The target is an IS110 family transposase from Pseudomonadota, or possibly one domain of it. The binding site lies along a helix and the glycine-rich loop leading into it, with a nearby strand and the C-terminal end also contributing.

Target sequence: MLLYNNFTGLDIGKFNFVVAIHGKKETKEYNNNSNGIADFIKDYKKEISSALCVLETTGGYEIELLLTLCNQGFAVHRANTRKVKNFIRSFGNAAKTDSLDAKALALYGFERSERLELFISTI

The starting design was a 90-residue minibinder that met this site with its first two helices: NLSEKEKEAFLKLKKLEKKFPDYIVEEVEDYIENGYIKNPEELRDLVDRILDRFEKFVRRNFGDSLSEEVLNEIIEEVREFGEELIKKYQ

In silico complex, binder last:
Amino acid sequence: MLLYNNFTGLDIGKFNFVVAIHGKKETKEYNNNSNGIADFIKDYKKEISSALCVLETTGGYEIELLLTLCNQGFAVHRANTRKVKNFIRSFGNAAKTDSLDAKALALYGFERSERLELFISTI
Amino acid sequence: NLSEKEKEAFLKLKKLEKKFPDYIVEEVEDYIENGYIKNPEELRDLVDRILDRFEKFVRRNFGDSLSEEVLNEIIEEVREFGEELIKKYQ
């Protein structure tokens, strides 16, 4: 039985981030700043309240979103880039792109949920 | 003396201060393991970027609740850790 109702993948770059929910085709993009993060949380609060959010290290650009989600009590896993890349390859998905996208991160959460540790649960 | 909100904010910030150095180490190790750090300058760029965003988050989320002196002290301690980490890998 899954600990979470669903999984949200967050593909975070310098200026924006992309949101994907496992099992849904649509993605949505937000500015990677305080306003964009607030807008994301407002739009997705119901979806992420009982879900695990999955993001990867992106050289510090993930920090504001990561800490904001943790501070507001949402479940977040900060994935290791190599582990996600290895997962994608082992899942039989021939890489047409080398980048990890939000859908891949959401799938990683879904397939590995029982092994994923929360980043910070006590902020 | 302090309001209940100020006490809660201080406790949250102290917990973050205690844990965040470990998070810096984890990201640096991930980047080194993946071959993204090719020289000392790239290590410094990574650590500085992480610390700048930590500071931005702290000031935005605690600046209305805690004095600038408290914020500065905590941010300086984490930045000192960052400098020690850079030195360790040089």

All structures and effects described here were computed, with predicted complexes assessed at the interface, and none was measured. Each candidate was compared with the working design, meaning the best one up to that point.

## Candidate 1: E27H and Y31T

This pair of first-helix mutations was predicted to be harmful. Binder Glu27 had hydrogen-bonded to the backbone of target Gly59 and Gly60, close to the like-charged Glu62. Histidine bonded to Glu62 instead, but the shorter threonine lost binder Tyr31's packing and hydrogen bond at Gly59. A looser hold on the loop may explain the result.

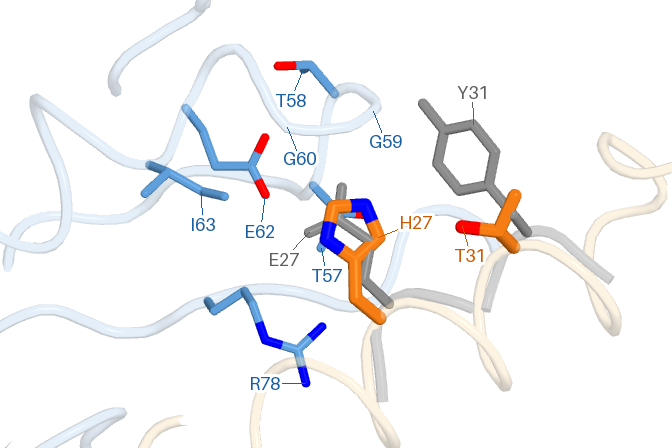
E27H and Y31T near target Gly59, Gly60 and Glu62, with old side chains in gray, new ones in orange and target residues in blue. Only one of the repeated predictions is pictured each time, with dashes for its possible hydrogen bonds; some don't hold up in repeat predictions, and the text doesn't count them.

## Candidate 2: E27K and Y31F

Predicted affinity fell sharply with E27K and Y31F. No reliable complex emerged, so the new contacts were unknown. Phenylalanine lacks the hydroxyl that presumably linked binder Tyr31 to target Gly59, but the lysine could also have been responsible.

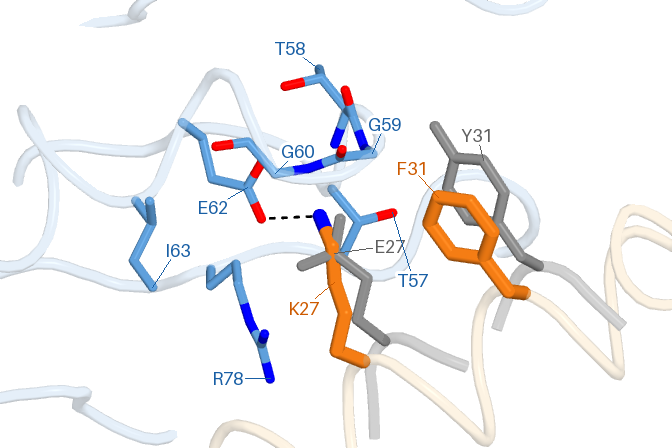
E27K and Y31F beside target Thr57, Gly59 and Glu62.

## Candidate 3: Y23I and L46E

Together, Y23I and L46E were expected to hurt badly, and the binder could not be placed with confidence. Its Tyr23 had rested against target Arg78 and Phe119, and its Leu46, in the second helix, against Gly59. Losing an aromatic ring or putting a charge into a packing position could each be costly.

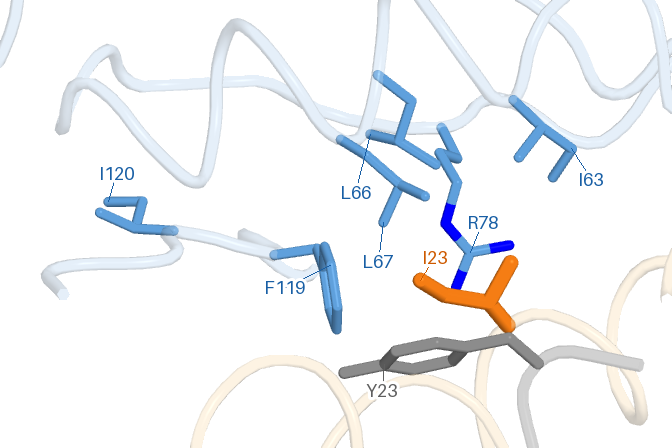
Y23I among target Leu66, Arg78 and Phe119.

## Candidate 4: L46I and R60Q

The candidate carrying L46I and R60Q underperformed by a wide margin in silico. Isoleucine, which branches closer to the backbone than leucine, only grazed target Gly59. Glutamine hydrogen-bonded to target Ser34 but gave up binder Arg60's salt bridge with Glu64. Binder Tyr31 gained loop contacts, apparently too little to compensate.

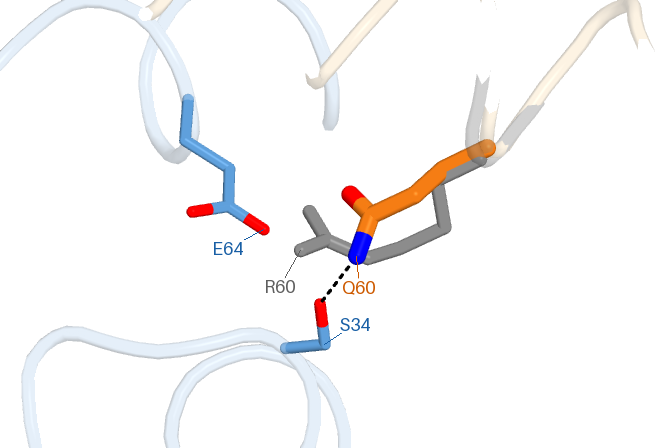
R60Q beside target Ser34 and Glu64.

## Candidate 5: F20W and E27N

Combining F20W with E27N lowered predicted affinity. The larger tryptophan extended binder Phe20's packing from target Ile63 to Leu67, while asparagine kept Thr57 but lost the glutamate's bonds to the glycine backbone. Binder Lys12 and Asp30 also lost hydrogen bonds to target Asn71 and Asn80, perhaps outweighing the extra packing.

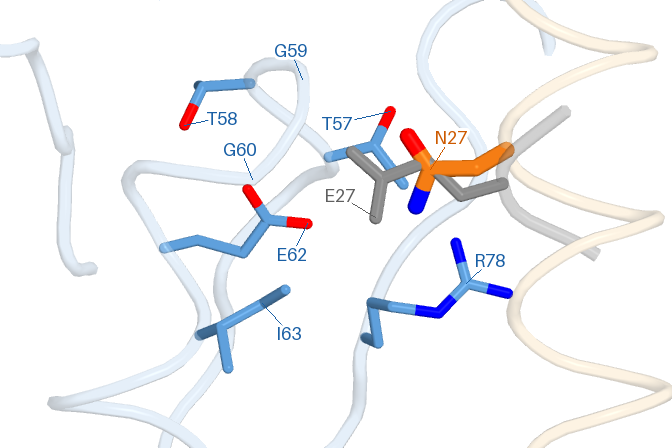
E27N near target Thr57, Gly59 and Gly60.

## Candidate 6: I50K

On its own, I50K was predicted to be very harmful. Binder Ile50, in the second helix, had only brushed target Gly60 and Ile63, yet lysine left no dependable binding pose. The position probably needs to be nonpolar, either to face Ile63 or to support the binder's own fold.

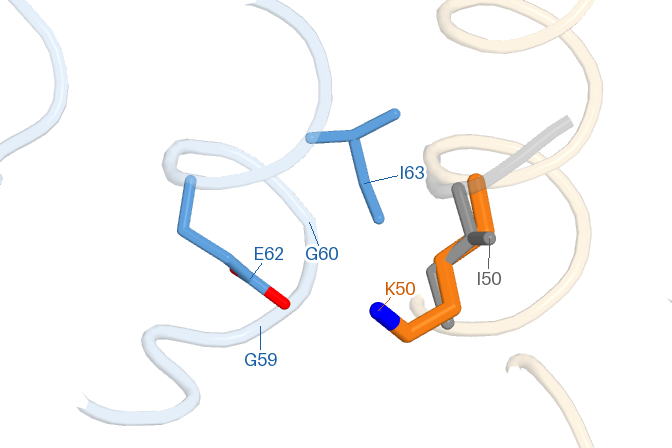
I50K laid onto the earlier design's pose, near target Gly60 and Ile63.

## Candidate 7: F57Y

F57Y caused a steep drop in predicted affinity. Binder Phe57 had packed against Leu67, Thr68 and Asn71 on the target helix, and tyrosine kept only Leu67. The added hydroxyl seemingly kept the ring from settling in the same way.

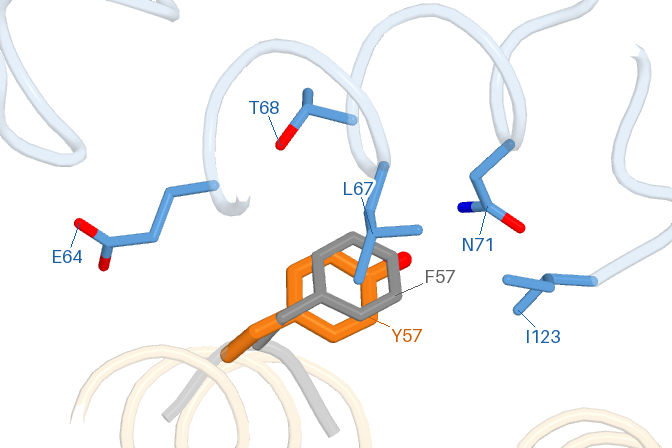
F57Y against target Leu67, Thr68 and Asn71.

## Candidate 8: F57V

F57V was expected to hurt severely, and it gave no trustworthy complex. Valine is hydrophobic but probably too short to cover the stretch of target helix that phenylalanine spanned. Taken with the tyrosine result, this suggested a close requirement for shape.

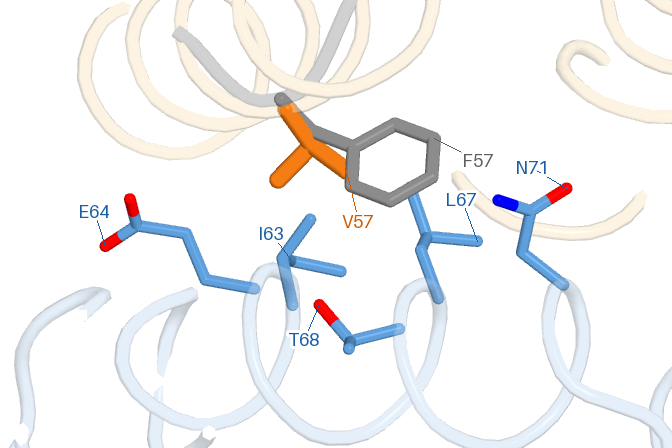
F57V laid onto the earlier design's pose, facing target Leu67, Thr68 and Asn71.

## Candidate 9: E33Y and F54L

In silico, E33Y with F54L fell far short of the working design. Binder Glu33 had made a backbone hydrogen bond with target Arg82, and binder Phe54 had lain at the fringe of Ile63 and Leu67. The variant's placement was uncertain, and those modest contacts did not explain the loss.

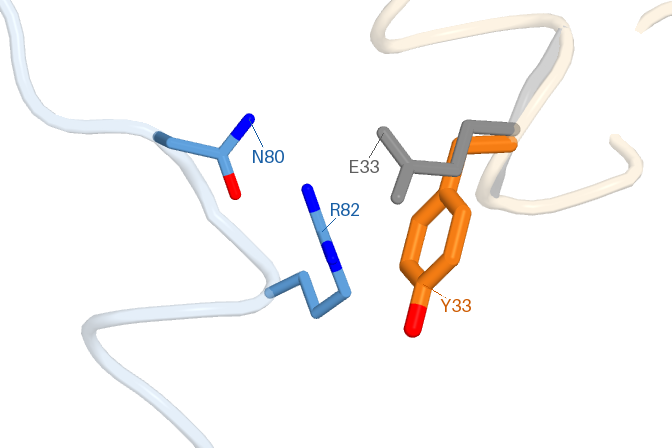
E33Y near target Asn80 and Arg82.

## Candidate 10: E26F and R49I

E26F plus R49I was predicted to be strongly harmful, with no credible pose. The mutations removed the charge that paired binder Glu26 with target Arg78, along with binder Arg49, which had bonded to the Gly59 backbone and packed against Tyr61. Neither hydrophobic side chain can make such polar contacts, though their effects could not be separated.

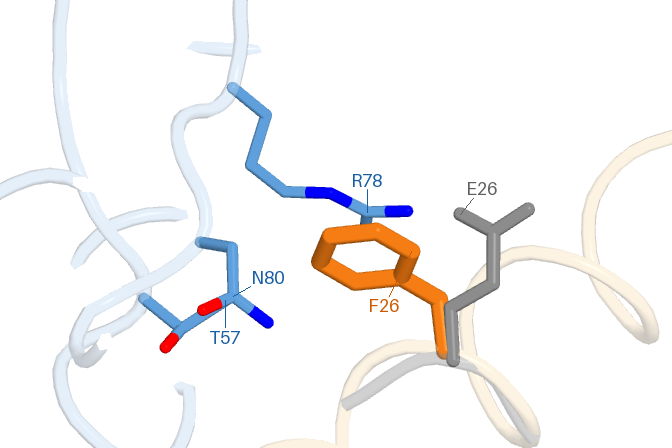
E26F beside target Thr57, Arg78 and Asn80.

## Candidate 11: E33D

E33D was predicted to be harmless, with no real gain either. The shorter aspartate lost the backbone hydrogen bond and only skimmed target Arg82, suggesting that this bond mattered little. The working design kept Glu33.

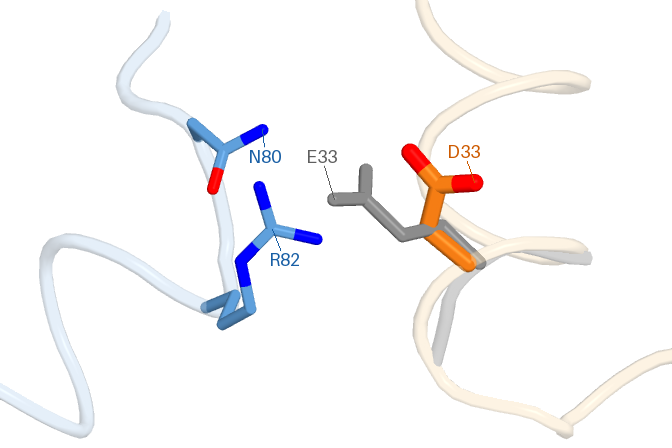
E33D near target Asn80 and Arg82.

## Candidate 12: E27R and R53E

The charge reversals E27R and R53E were expected to hurt greatly. Binder Arg27 formed a salt bridge with target Glu62 but also approached the positive Arg78. Binder Glu53 kept the former arginine's packing on target Ile63, lost Tyr61 and sat near the negative Glu64. Repulsion at either spot may have outweighed the new bridge.

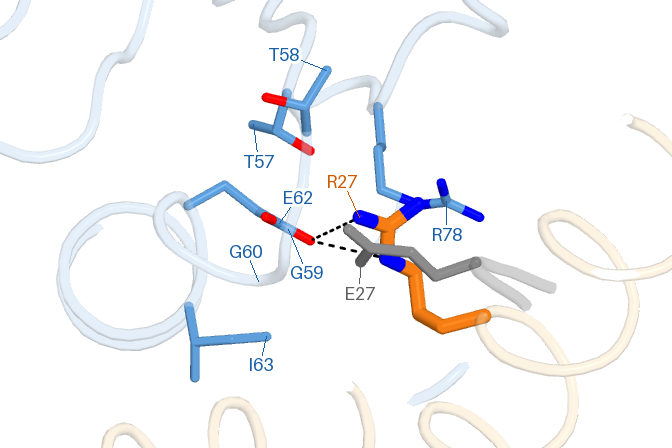
E27R with target Glu62 and Arg78.

## Candidate 13: E27I

Predicted affinity rose with E27I, which became part of the working design. Isoleucine gave up the glutamate's backbone bonds and sat lightly against target Thr57, Gly59, Glu62 and Ile63. Binder Asp30 traded its bond to Thr57 for a salt bridge with target Arg78.

A compact nonpolar residue plausibly relieved the repulsion from Glu62 without burying another polar group. Earlier replacements had also removed the acid, but all were polar or charged and came with a second mutation.

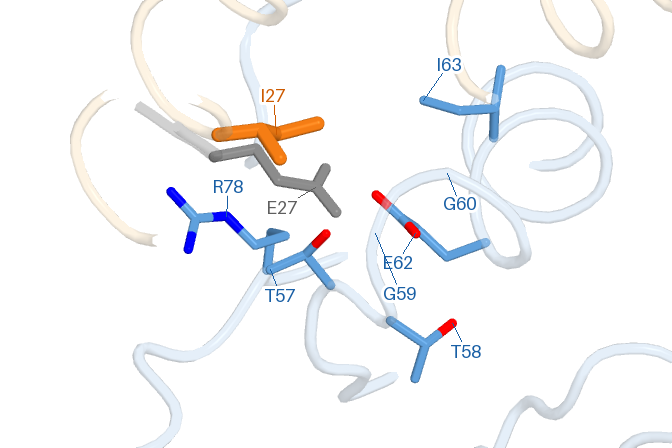
E27I among target Thr57, Gly59, Glu62 and Ile63.

## Candidate 14: K12H and K56Q

With K12H and K56Q, the binder underperformed in silico. Its Lys12, in the first helix, had hydrogen-bonded to target Asn71 and packed against Ile123, whereas histidine hardly reached either. Glutamine dropped binder Lys56's contact with target Glu64, whose salt bridge moved from binder Arg53 to Arg60. The long lysines may have been better at reaching these partners.

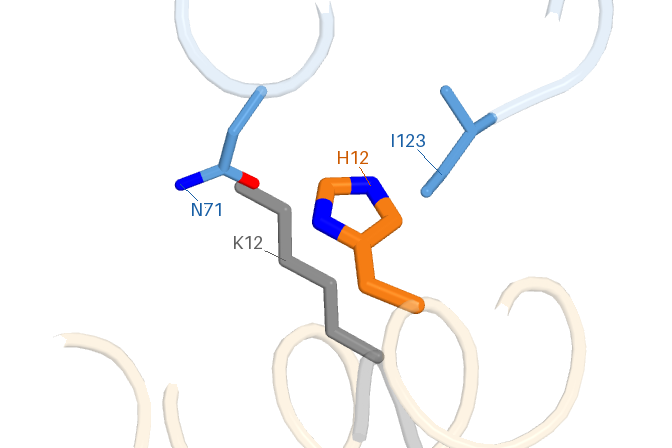
K12H near target Asn71 and Ile123.

## Candidate 15: R53N and R60S

R53N with R60S was predicted to be helpful, and both mutations were carried forward. Binder Arg53 had lain across target Tyr61, Ile63 and Glu64, forming a salt bridge with the last. Asparagine instead bonded to the Gly60 backbone and packed against Gly60 and Ile63. At binder position 60, serine exchanged packing on target Ser34 for a hydrogen bond to Glu64.

Binder Ile50, Phe54 and Phe57 gained packing on target Ile63, Leu67 and Glu64, respectively, although the Asp30 bridge disappeared. The shorter side chains may have let the second helix sit closer, but neither mutation was tested alone.

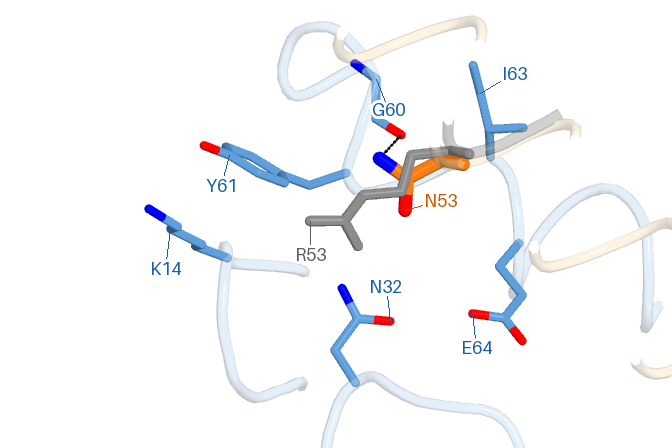
R53N beside target Gly60, Tyr61, Ile63 and Glu64.

## Candidate 16: N34E and K56R

Predicted affinity held about level with N34E and K56R, so neither was kept. Binder Asn34's hydrogen bond to target Arg82 became a salt bridge. Binder position 56, previously only skimming target Glu64, formed a salt bridge with it and bonded to the Asn32 backbone. Such pairs may gain little where water competes for them.

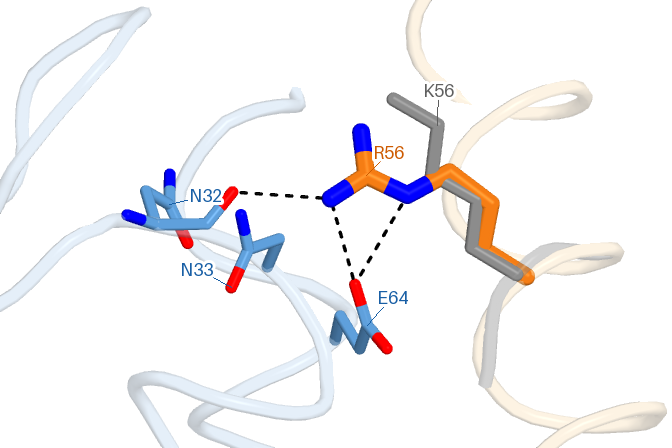
K56R near target Asn32 and Glu64.

## Candidate 17: E26K

E26K was predicted to be harmless and was not adopted. Binder Glu26's salt bridge with target Arg78 gave way to packing between like-charged side chains. The bridge therefore seemed dispensable, which cast some suspicion on R49I in candidate 10, though phenylalanine at position 26 might have caused its own trouble.

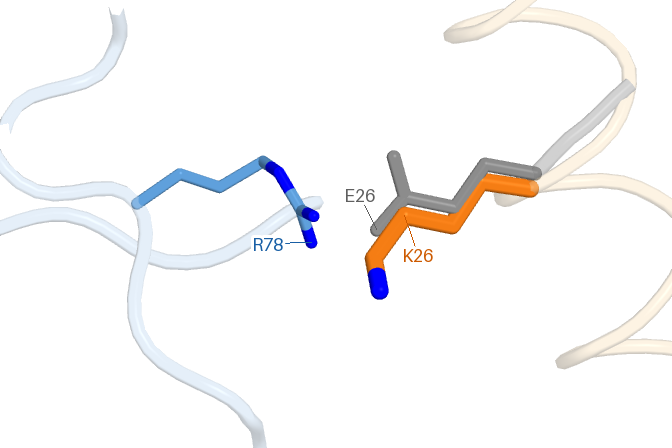
E26K beside target Arg78.

## Candidate 18: L46A and I50L

L46A and I50L together were expected to hurt substantially. Alanine lost binder Leu46's contact with target Gly59, while leucine at position 50 still packed against Ile63. Binder Asn53 and Phe54 lost their packing on target Gly60 and Leu67, suggesting a less snug second helix despite some new contacts elsewhere.

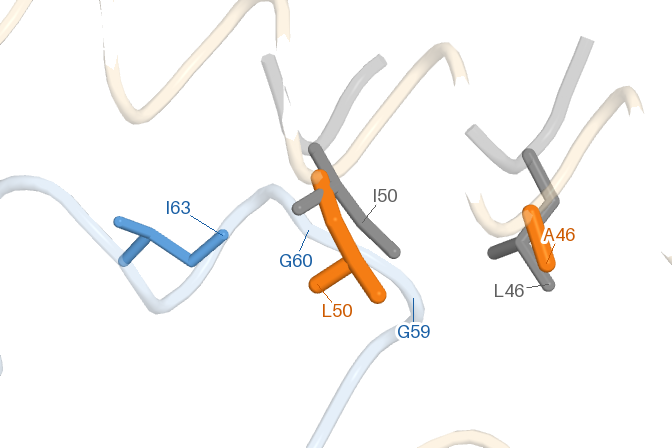
L46A and I50L facing target Gly59, Gly60 and Ile63.

## What the predictions favor

The best design was candidate 15, carrying E27I, R53N and R60S. It far outperformed the starting design in silico, and its interface was predicted with confidence.

Final sequence: NLSEKEKEAFLKLKKLEKKFPDYIVEIVEDYIENGYIKNPEELRDLVDRILDNFEKFVRSNFGDSLSEEVLNEIIEEVREFGEELIKKYQ

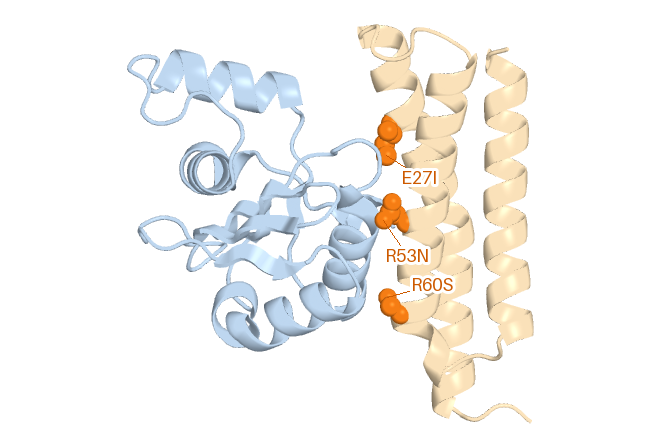
The whole final complex, with the target in pale blue, the binder in pale orange and side chains that differ from the start as orange spheres.

The predictions favored hydrophobic cover for target Ile63 and Leu67, supplied by binder Leu16, Phe20, Tyr23, Ile50, Phe54 and Phe57. Single mutations argued most clearly for keeping Phe57 and avoiding lysine at position 50.

At the target's glycine loop, they favored close packing and hydrogen bonds to the backbone, through binder Tyr31, Leu46, Arg49 and Asn53. A nonpolar Ile27 suited the spot near target Glu62, short polar Asn53 and Ser60 worked as a pair, and Lys12 reached target Asn71. Apart from position 27, this evidence came from paired mutations.

Adding or removing salt bridges at binder positions 26, 34 and 56 made little predicted difference. The changes to avoid were those that put charge into the hydrophobic patch, reshaped Phe57 or loosened the hold on target Gly59.